Substitutions in a nanobody against a Chlamydiia Clp ATPase C-terminal domain-containing protein

Target sequence: MFSQDGVKLDFTEDALKAVAKKAIDAGTGARALRMILENSLSDLMFDIPSDETVKEVLIEKETIADGKDPVVKRDDTKKIA

Starting nanobody, numbered sequentially along the chain: QVQLQESGGGLVQAGGSLRLSCAASGRTFNLFSMGWFRQAPGTEREFVAAILVKGSVPYYADSVKGRFTISIDKAKNTVYLQMNSLKPEDTAVYYCAALELDYYFRLSDYWGQGTQVTVSS

Structure prediction before any mutation:
């Protein structure tokens, strides 16, 4: 997975399918996909930027469909400082 | 920054076909989706089709389902819209759009300049 200074963010294939299904169900407006991502990722968008220990976030189907917490991997070397 | 360049528009008779292309350039590795919107005079811009880049997952507006097919060439960062069985109602300016989701969870929209599709009866 490709990474840049910051958190590595990835979606499983099933999560991508769930996003597409929600976009279809929500209608066809220009803002539909943006709104689905904002609604599905809102807690992450609030919490993750403030936690410097987070290195990777994996979004699963259940994160999109059911609001399950994402899988978060952390860099333990930062928690001592 | 992402730049989008459309091509492939033109004049075609009803029942005909056209293929639109949209090439993305610049900082493209964080693109979440690419797709197509259209706008006829006096109307709001409406969604046509999109593809989620990573999984190549397409989805379509009901009005074009079964007639239009979206695809992506990831090596070229180019999406295609194959438009078959065209109707006069499909006449519009077609805009390529891309949605970026970056490592800081910020969403950014990018738009092309549009390409005219005209379907005559």
């Amino acid at each position: 997975m490709f990474s840049q200074d910051g958190v590595k963010l990835d979606f499983t294939e099933d999560a991508l399918k769930a996003v597409a299904k929600k976009a279809i169900d929500a209608g066809t407006g220009a803002r539909a996909l943006r709104m689905i991502l904002e609604n599905s990722l809102s807690d992450l968008m609030f919490d993750i930027p403030s936690d410097e220990t987070v290195k990777e976030v994996l979004i699963e189907k259940e994160t999109i469909a059911d609001g399950k917490d994402p899988v978060v991997k952390r860099d333990d070397t930062k928690k001592i400082a | 920054q992402v730049q989008l360049q459309e091509s492939g528009g033109g004049l075609v008779q009803a029942g005909g076909s056209l293929r639109l292309s949209c090439a993305a350039s610049g900082r493209t590795f964080n693109l979440f989706s690419m797709g197509w919107f259209r706008q006829a005079p006096g109307t709001e811009r409406e969604f046509v089709a999109a593809i989620l880049v990573k999984g190549s997952v397409p989805y379509y507006a009901d009005s074009v389902k079964g007639r239009f097919t979206i695809s992506i060439d990831k090596a070229k960062n180019t999406v295609y819209l194959q438009m078959n069985s065209l109707k006069p109602e499909d006449t519009a300016v077609y805009y390529c759009a891309a949605l970026e989701l970056d490592y800081y969870f910020r969403l950014s929209d990018y738009w092309g300049q549009g390409t005219q599709v005209t379907v005559s009866s």

All structures and outcomes described here are computational predictions, and no affinity was measured.

1. Y59E reduced predicted binding relative to the starting design. In the binder's CDR2, Y59 had rested against A20, A23 and I24 on a target helix. The model could not place the variant reliably, but a charged glutamate probably suited this nonpolar patch poorly. The starting design remained the running best.

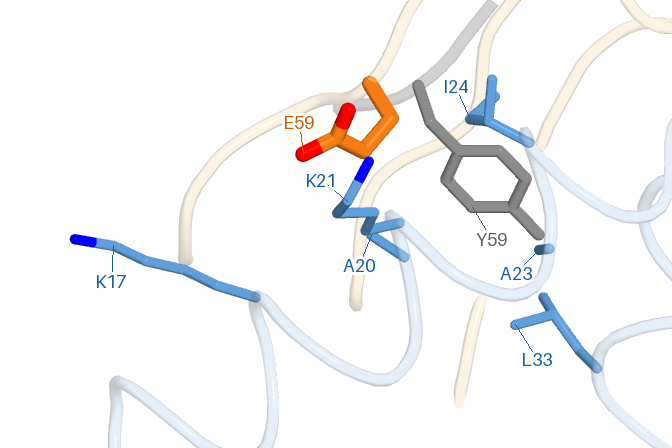
Y59E is shown near target A20, A23 and I24, with the old side chain in gray, the new one in orange and target residues in blue. These views use one predicted model apiece and draw its polar contacts as dashes; the discussion ignores those that don't recur across predictions.

2. F32T+L101E was predicted to bind more weakly and was dropped. F32 in CDR1 had nestled among target F11, L16, V19, L33 and L37, while L101 in CDR3 had touched target L9 and F11. No dependable pose emerged. Both substitutions brought polar groups to a hydrophobic surface, so either could have been responsible.

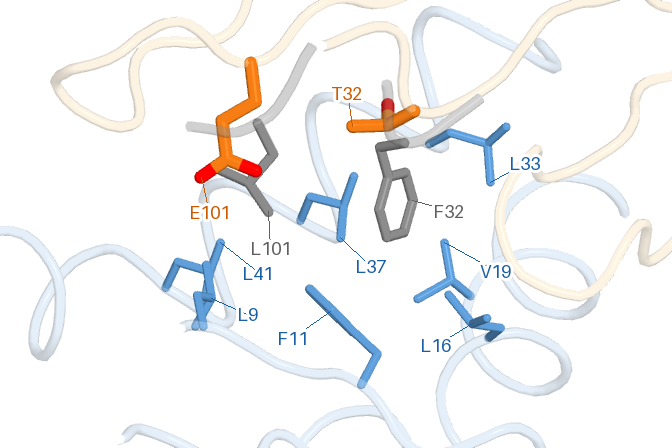
F32T+L101E is shown with target L9, F11, L16, V19, L33 and L37.

3. F32Y+L101F was less likely to bind, by the model, and was also set aside. The same positions now carried aromatic side chains, but the pose was again uncertain. Tyrosine may have buried a hydroxyl without a partner, or phenylalanine may have crowded target L9 and F11.

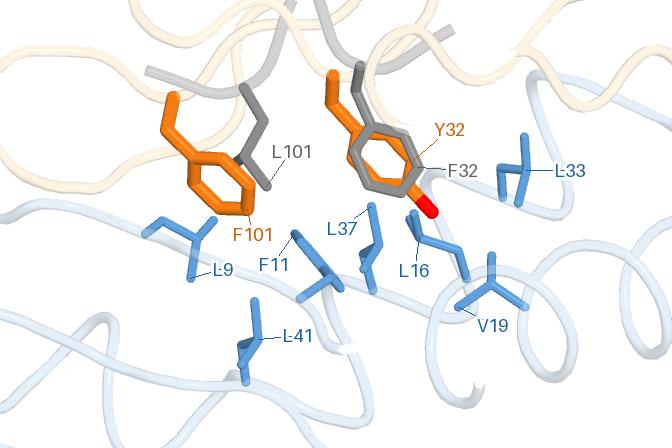
F32Y+L101F is shown with target L9, F11, L16, V19, L33 and L37.

4. V57I improved predicted binding. The binder's V57, in CDR2, had touched only target K17, whereas isoleucine reached the neighboring L16 as well. Its extra carbon probably extended the nonpolar contact along the helix while preserving valine's branched shape. This variant became the running best.

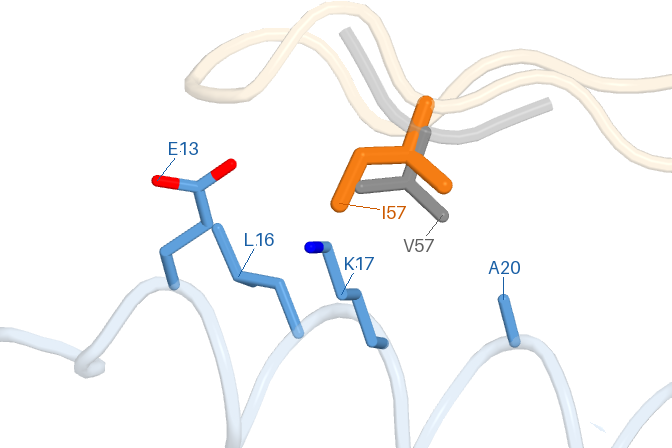
V57I is shown with target E13, L16, K17 and A20.

5. With L52A, predicted binding fell sharply. L52 in CDR2 had lain against the target helix at L16, V19 and A20. Although the variant's position was unresolved, cutting the side chain back to a methyl group likely left a gap over this hydrophobic surface. Leucine was retained.

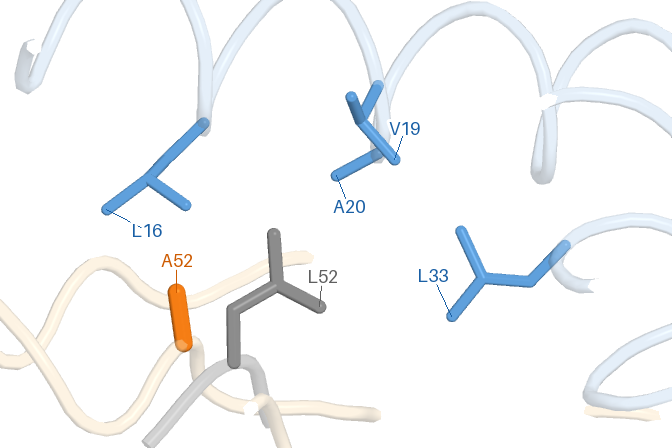
L52A is shown with target L16, V19, A20 and L33.

6. F105L left predicted binding about unchanged. The CDR3 phenylalanine had contacted the target's L9, L41, L44, M45 and V57. Leucine kept L9, L44 and M45, gave up the others and reached target I48. This hydrophobic site apparently did not require an aromatic ring, but the substitution offered no gain and was not kept.

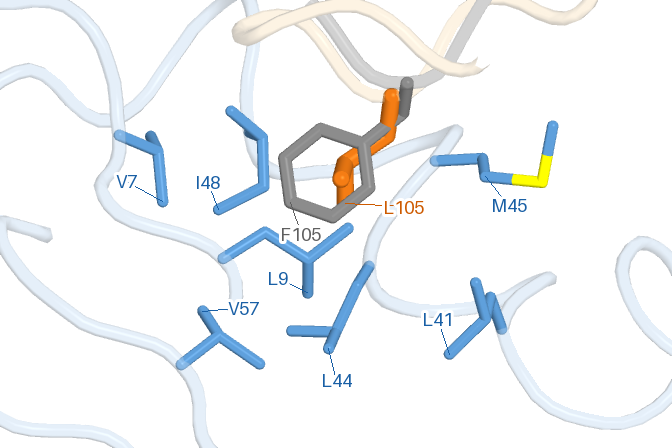
F105L is shown with the target's L9, L41, L44, M45, I48 and V57.

7. L52Y was expected to hurt binding greatly. The model found no convincing arrangement with tyrosine replacing the leucine that had met target L16, V19 and A20. A rigid ring with a polar tip may have fitted poorly there. Together with L52A, this suggested that the site was sensitive to both smaller and larger side chains. The running best stood.

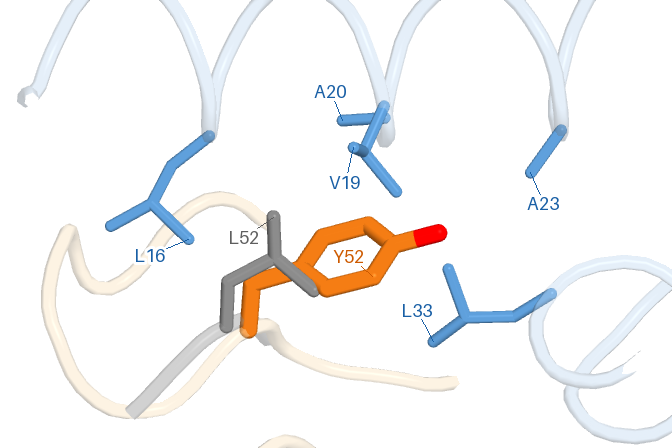
L52Y is shown with target L16, V19, A20, A23 and L33.

8. L52F+L107E reduced predicted binding. F52 kept leucine's contacts with target L16, V19 and A20. In CDR3, L107 had made a backbone hydrogen bond to target R34 and lain against R34, L37 and E38, but glutamate retained only a nonspecific contact with R34. The pose shifted: binder F32 lost target V19 and L37, and binder I57 traded target K17 for E13. Placing an acid near target E38 may have been unfavorable, though the new ring could also have caused the shift. Neither substitution was kept.

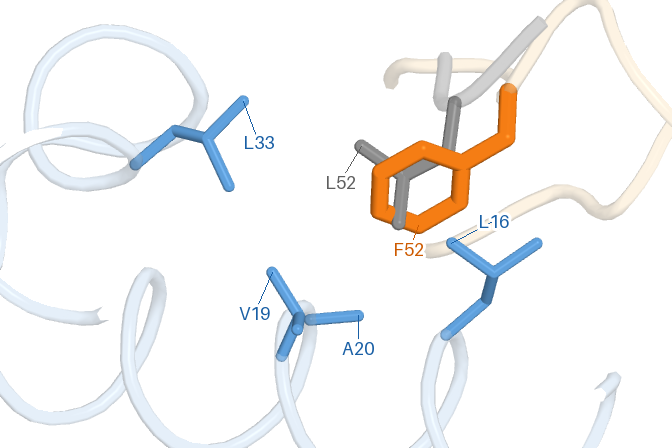
L52F is shown with target L16, V19, A20 and L33.

9. K54N+I57L+L107K was far less likely to bind, by the model, and was discarded. K54 in CDR2 had formed a salt bridge with target D10 and touched L16, and neutral asparagine could not supply that charge pairing. I57L changed the branching beside target L16 and K17, while L107K put a positive charge near target R34. With no trustworthy pose, these possible costs could not be separated.

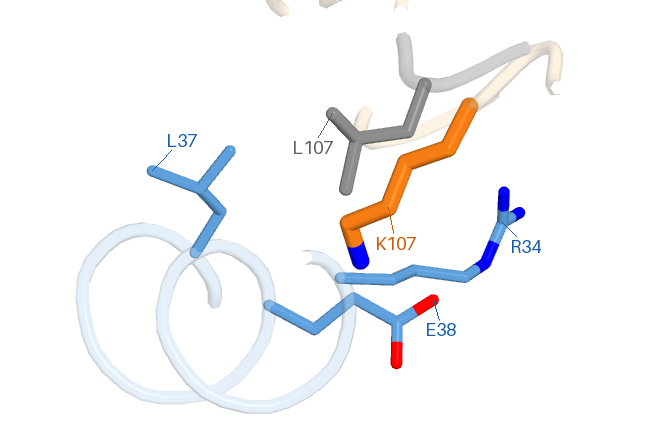
L107K is shown on the earlier design's pose, with target R34, L37 and E38.

10. F105I was predicted to bind more tightly and became the running best. Isoleucine kept the contacts with target L9, L41, L44 and M45, losing the one with the target's V57. Nearby, binder Y103 gained a backbone-to-backbone hydrogen bond with target V7, and binder Y104 met target G6. Binder W111 also reached target A30. Since leucine had brought no gain at 105, isoleucine's branching close to the backbone may have mattered, helping CDR3 settle against the target's N-terminal loop.

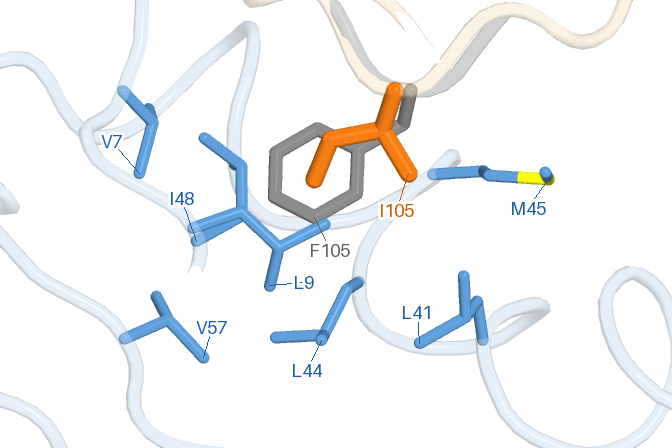
F105I is shown with target V7, L9, L41, L44 and M45.

11. For I57P+I105V, predicted binding was greatly reduced, and the model could not settle on a pose. Proline may have distorted CDR2 where I57 had met target L16 and K17. Valine may have been too short to span target L9, L41, L44 and M45. Either could explain the loss, and both isoleucines stayed.

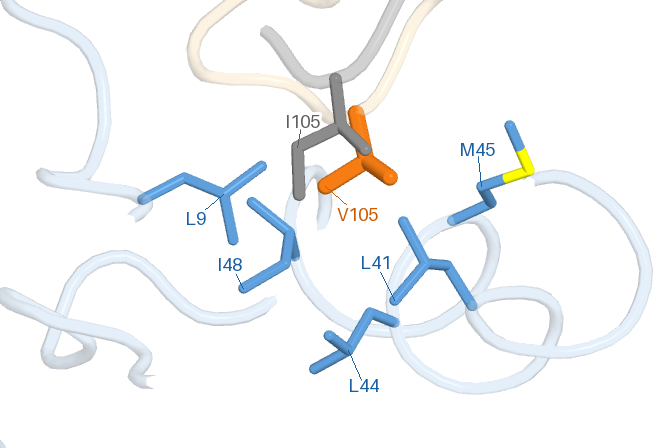
I105V is shown with target L9, L41, L44, M45 and I48.

12. G55F+Y59L+Y104W improved predicted binding. In CDR2, G55 had only grazed target L16, whereas phenylalanine covered T12, E13 and L16. L59 kept target A20 and I24 but lost A23. In CDR3, W104 retained target F2 and G6, added D5, and hydrogen-bonded to the backbone of S3 instead of Q4.

Elsewhere, binder F47 gained target G29, binder L52 took over the contact with target L33 from F32, and binder W111 lost target A30. The added surface at 55 was a plausible contributor, although its effect was not isolated. All three substitutions entered the running best.

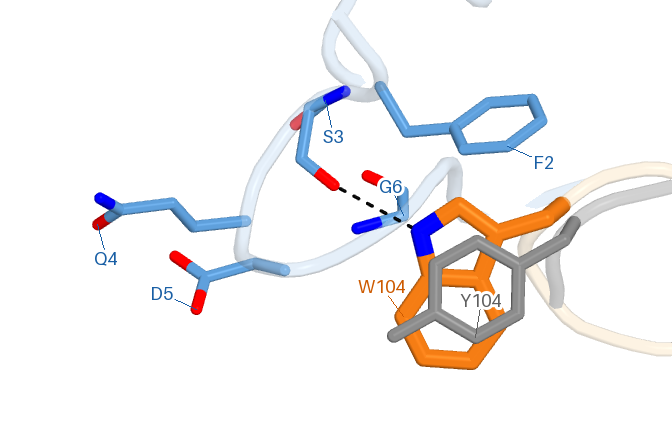
Y104W is shown with target F2, S3, Q4, D5 and G6.

13. L52I made little difference to predicted binding. Leucine had by then been touching target L16, V19 and L33, and isoleucine kept only L16. Binder L99 gained target R34, while binder F32 lost target V19 and binder I105 lost target L44. The thinner contacts did not explain the neutral result, but a nonpolar side chain of the same size was evidently tolerated. The running best did not change.

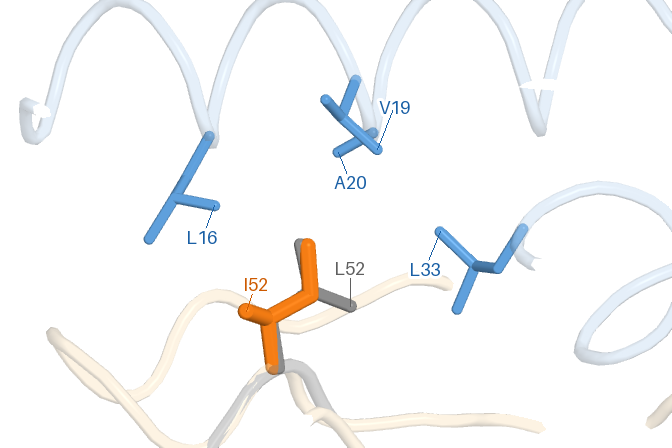
L52I is shown with target L16, V19, A20 and L33.

14. L52I+Y103N was more likely to bind, by the model. As before, I52 touched only target L16, and binder L99 gained target R34. In CDR3, N103 preserved tyrosine's backbone hydrogen bond with target V7 and added contact with G6. Because L52I alone had been neutral on the same background, the gain pointed to Y103N, alone or in concert with it. The smaller asparagine may have sat more comfortably against the target's loop. Both substitutions joined the running best.

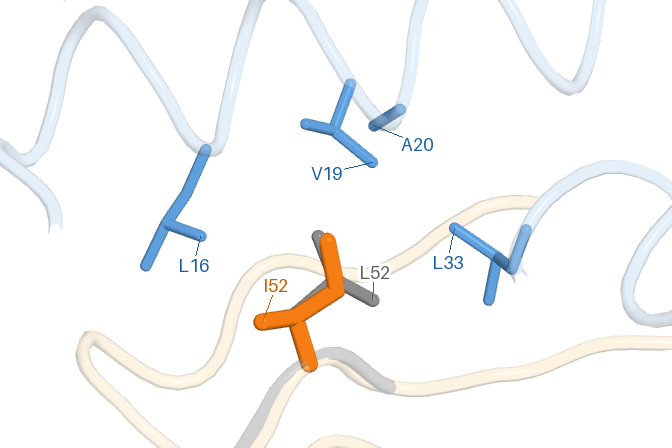
L52I is shown beside target L16, V19, A20 and L33.

15. I57Q+L107Y was predicted to bind much more weakly and was not adopted. Glutamine put a polar amide where I57 had met target L16 and K17. Tyrosine replaced a leucine that had fitted against target R34, L37, E38 and M45, with a backbone hydrogen bond to R34. The pose was too uncertain to show whether polarity at 57 or bulk at 107 mattered more.

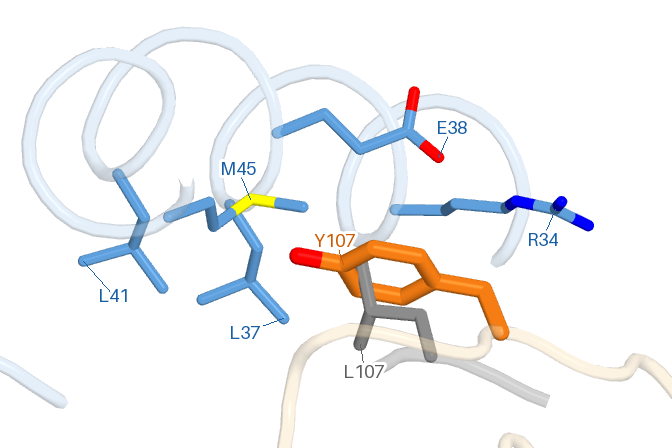
L107Y is shown with target R34, L37, E38, L41 and M45.

16. I52W+I57F+S108Y greatly reduced predicted binding. W52 reached beyond target L16 to V19, A20 and L33, but F57 lost L16 and kept only K17. In CDR3, Y108 only brushed target R34, as serine had. Binder F55 gained target T12, while binder L99 lost target R34 and binder K54 lost both target L16 and its hydrogen bond to the F11 backbone. The larger rings may have pushed CDR2 out of place, so that wider contact at 52 did not mean a better fit. The variant was dropped.

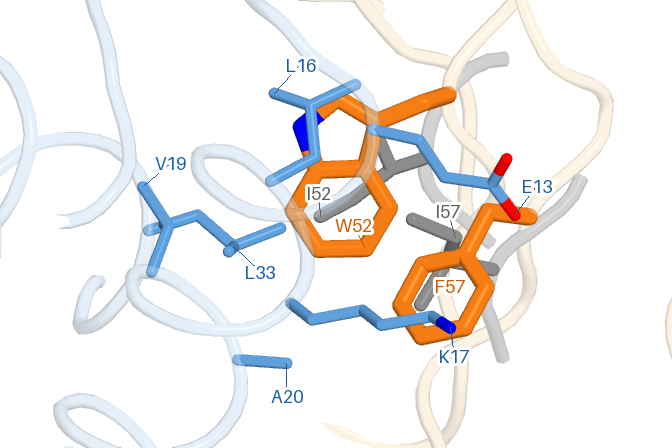
I52W+I57F is shown with target E13, L16, K17, V19, A20 and L33.

17. W104Y left predicted binding essentially unchanged. Tyrosine covered target F2, D5 and G6 as tryptophan had, and its hydrogen bond went to the backbone of Q4 instead of S3. Either aromatic donor seemed to suit this loop, which suggested that the gain in variant 12 owed more to G55F, Y59L or both. Tryptophan was retained.

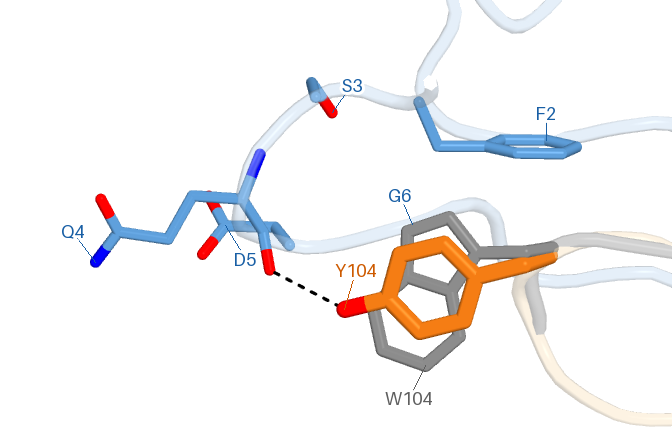
W104Y is shown with target F2, S3, Q4, D5 and G6.

18. K54R+L59F+L99F was expected to hurt binding severely. R54 kept the salt bridge with target D10 and the contact with L16, but lost the hydrogen bond to the F11 backbone. F59 met target A20, A23 and I24 instead of I24 and L33, and F99 in CDR3 exchanged target L33 and R34 for A30.

Binder F32 gained target L33 and binder F37 gained target G29. However, binder L101 traded target L9 and L41 for F2, and binder N103 lost its backbone bond with target V7. The bulkier side chains may have displaced CDR3, though none could be blamed individually. The running best was kept.

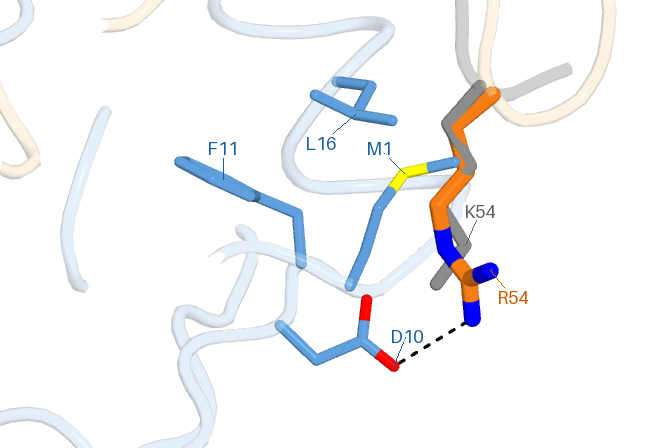
K54R is shown with target M1, D10, F11 and L16.

The best design overall was variant 14, carrying L52I+G55F+V57I+Y59L+Y103N+Y104W+F105I. Its predicted binding was far better than that of the starting design, and the model was moderately confident in its interface.

Final sequence: QVQLQESGGGLVQAGGSLRLSCAASGRTFNLFSMGWFRQAPGTEREFVAAIIVKFSIPLYADSVKGRFTISIDKAKNTVYLQMNSLKPEDTAVYYCAALELDNWIRLSDYWGQGTQVTVSS

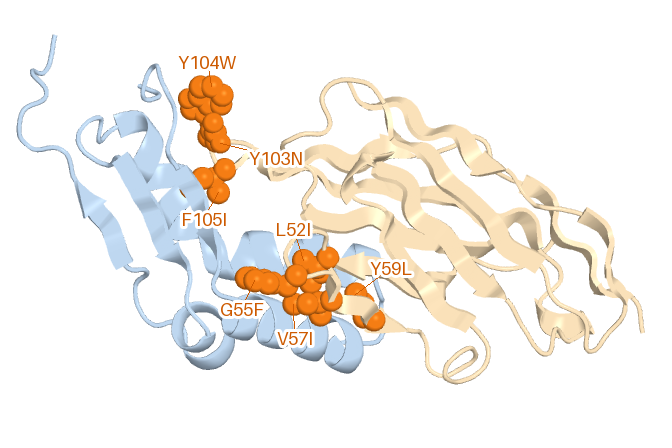
The final complex is shown with the target in pale blue, the binder in pale orange and the side chains that differ from the start as orange spheres.

The predictions favored a closely fitted hydrophobic interface. Along the target helix from E13 to I24, they favored binder leucine or isoleucine at 52 and isoleucine at 57, with F55 and L59 arriving as part of a successful combination. Binder F32, L99, L101 and L107 covered the nonpolar surface around target L9, F11, L33 and L37, and framework F37 and F47 met target A30 and G29. At binder position 105, facing target L9, L41, L44 and M45, isoleucine was preferred to leucine or phenylalanine.

Among polar contacts, the favored design kept binder K54 paired with target D10 and binder D109 paired with target R34, although D109 was never varied. The target's N-terminal loop suited asparagine at binder position 103, with a backbone bond to target V7, and either tryptophan or tyrosine at 104.

The predictions argued most directly against alanine or tyrosine at 52 and glutamate at 59. Polar or bulkier replacements at 32, 57, 99, 101 and 107 also fared poorly, but only in combinations that left individual blame uncertain. Overall, the model favored moderately sized nonpolar side chains that filled the target's surface while preserving the surrounding salt bridges and backbone hydrogen bonds.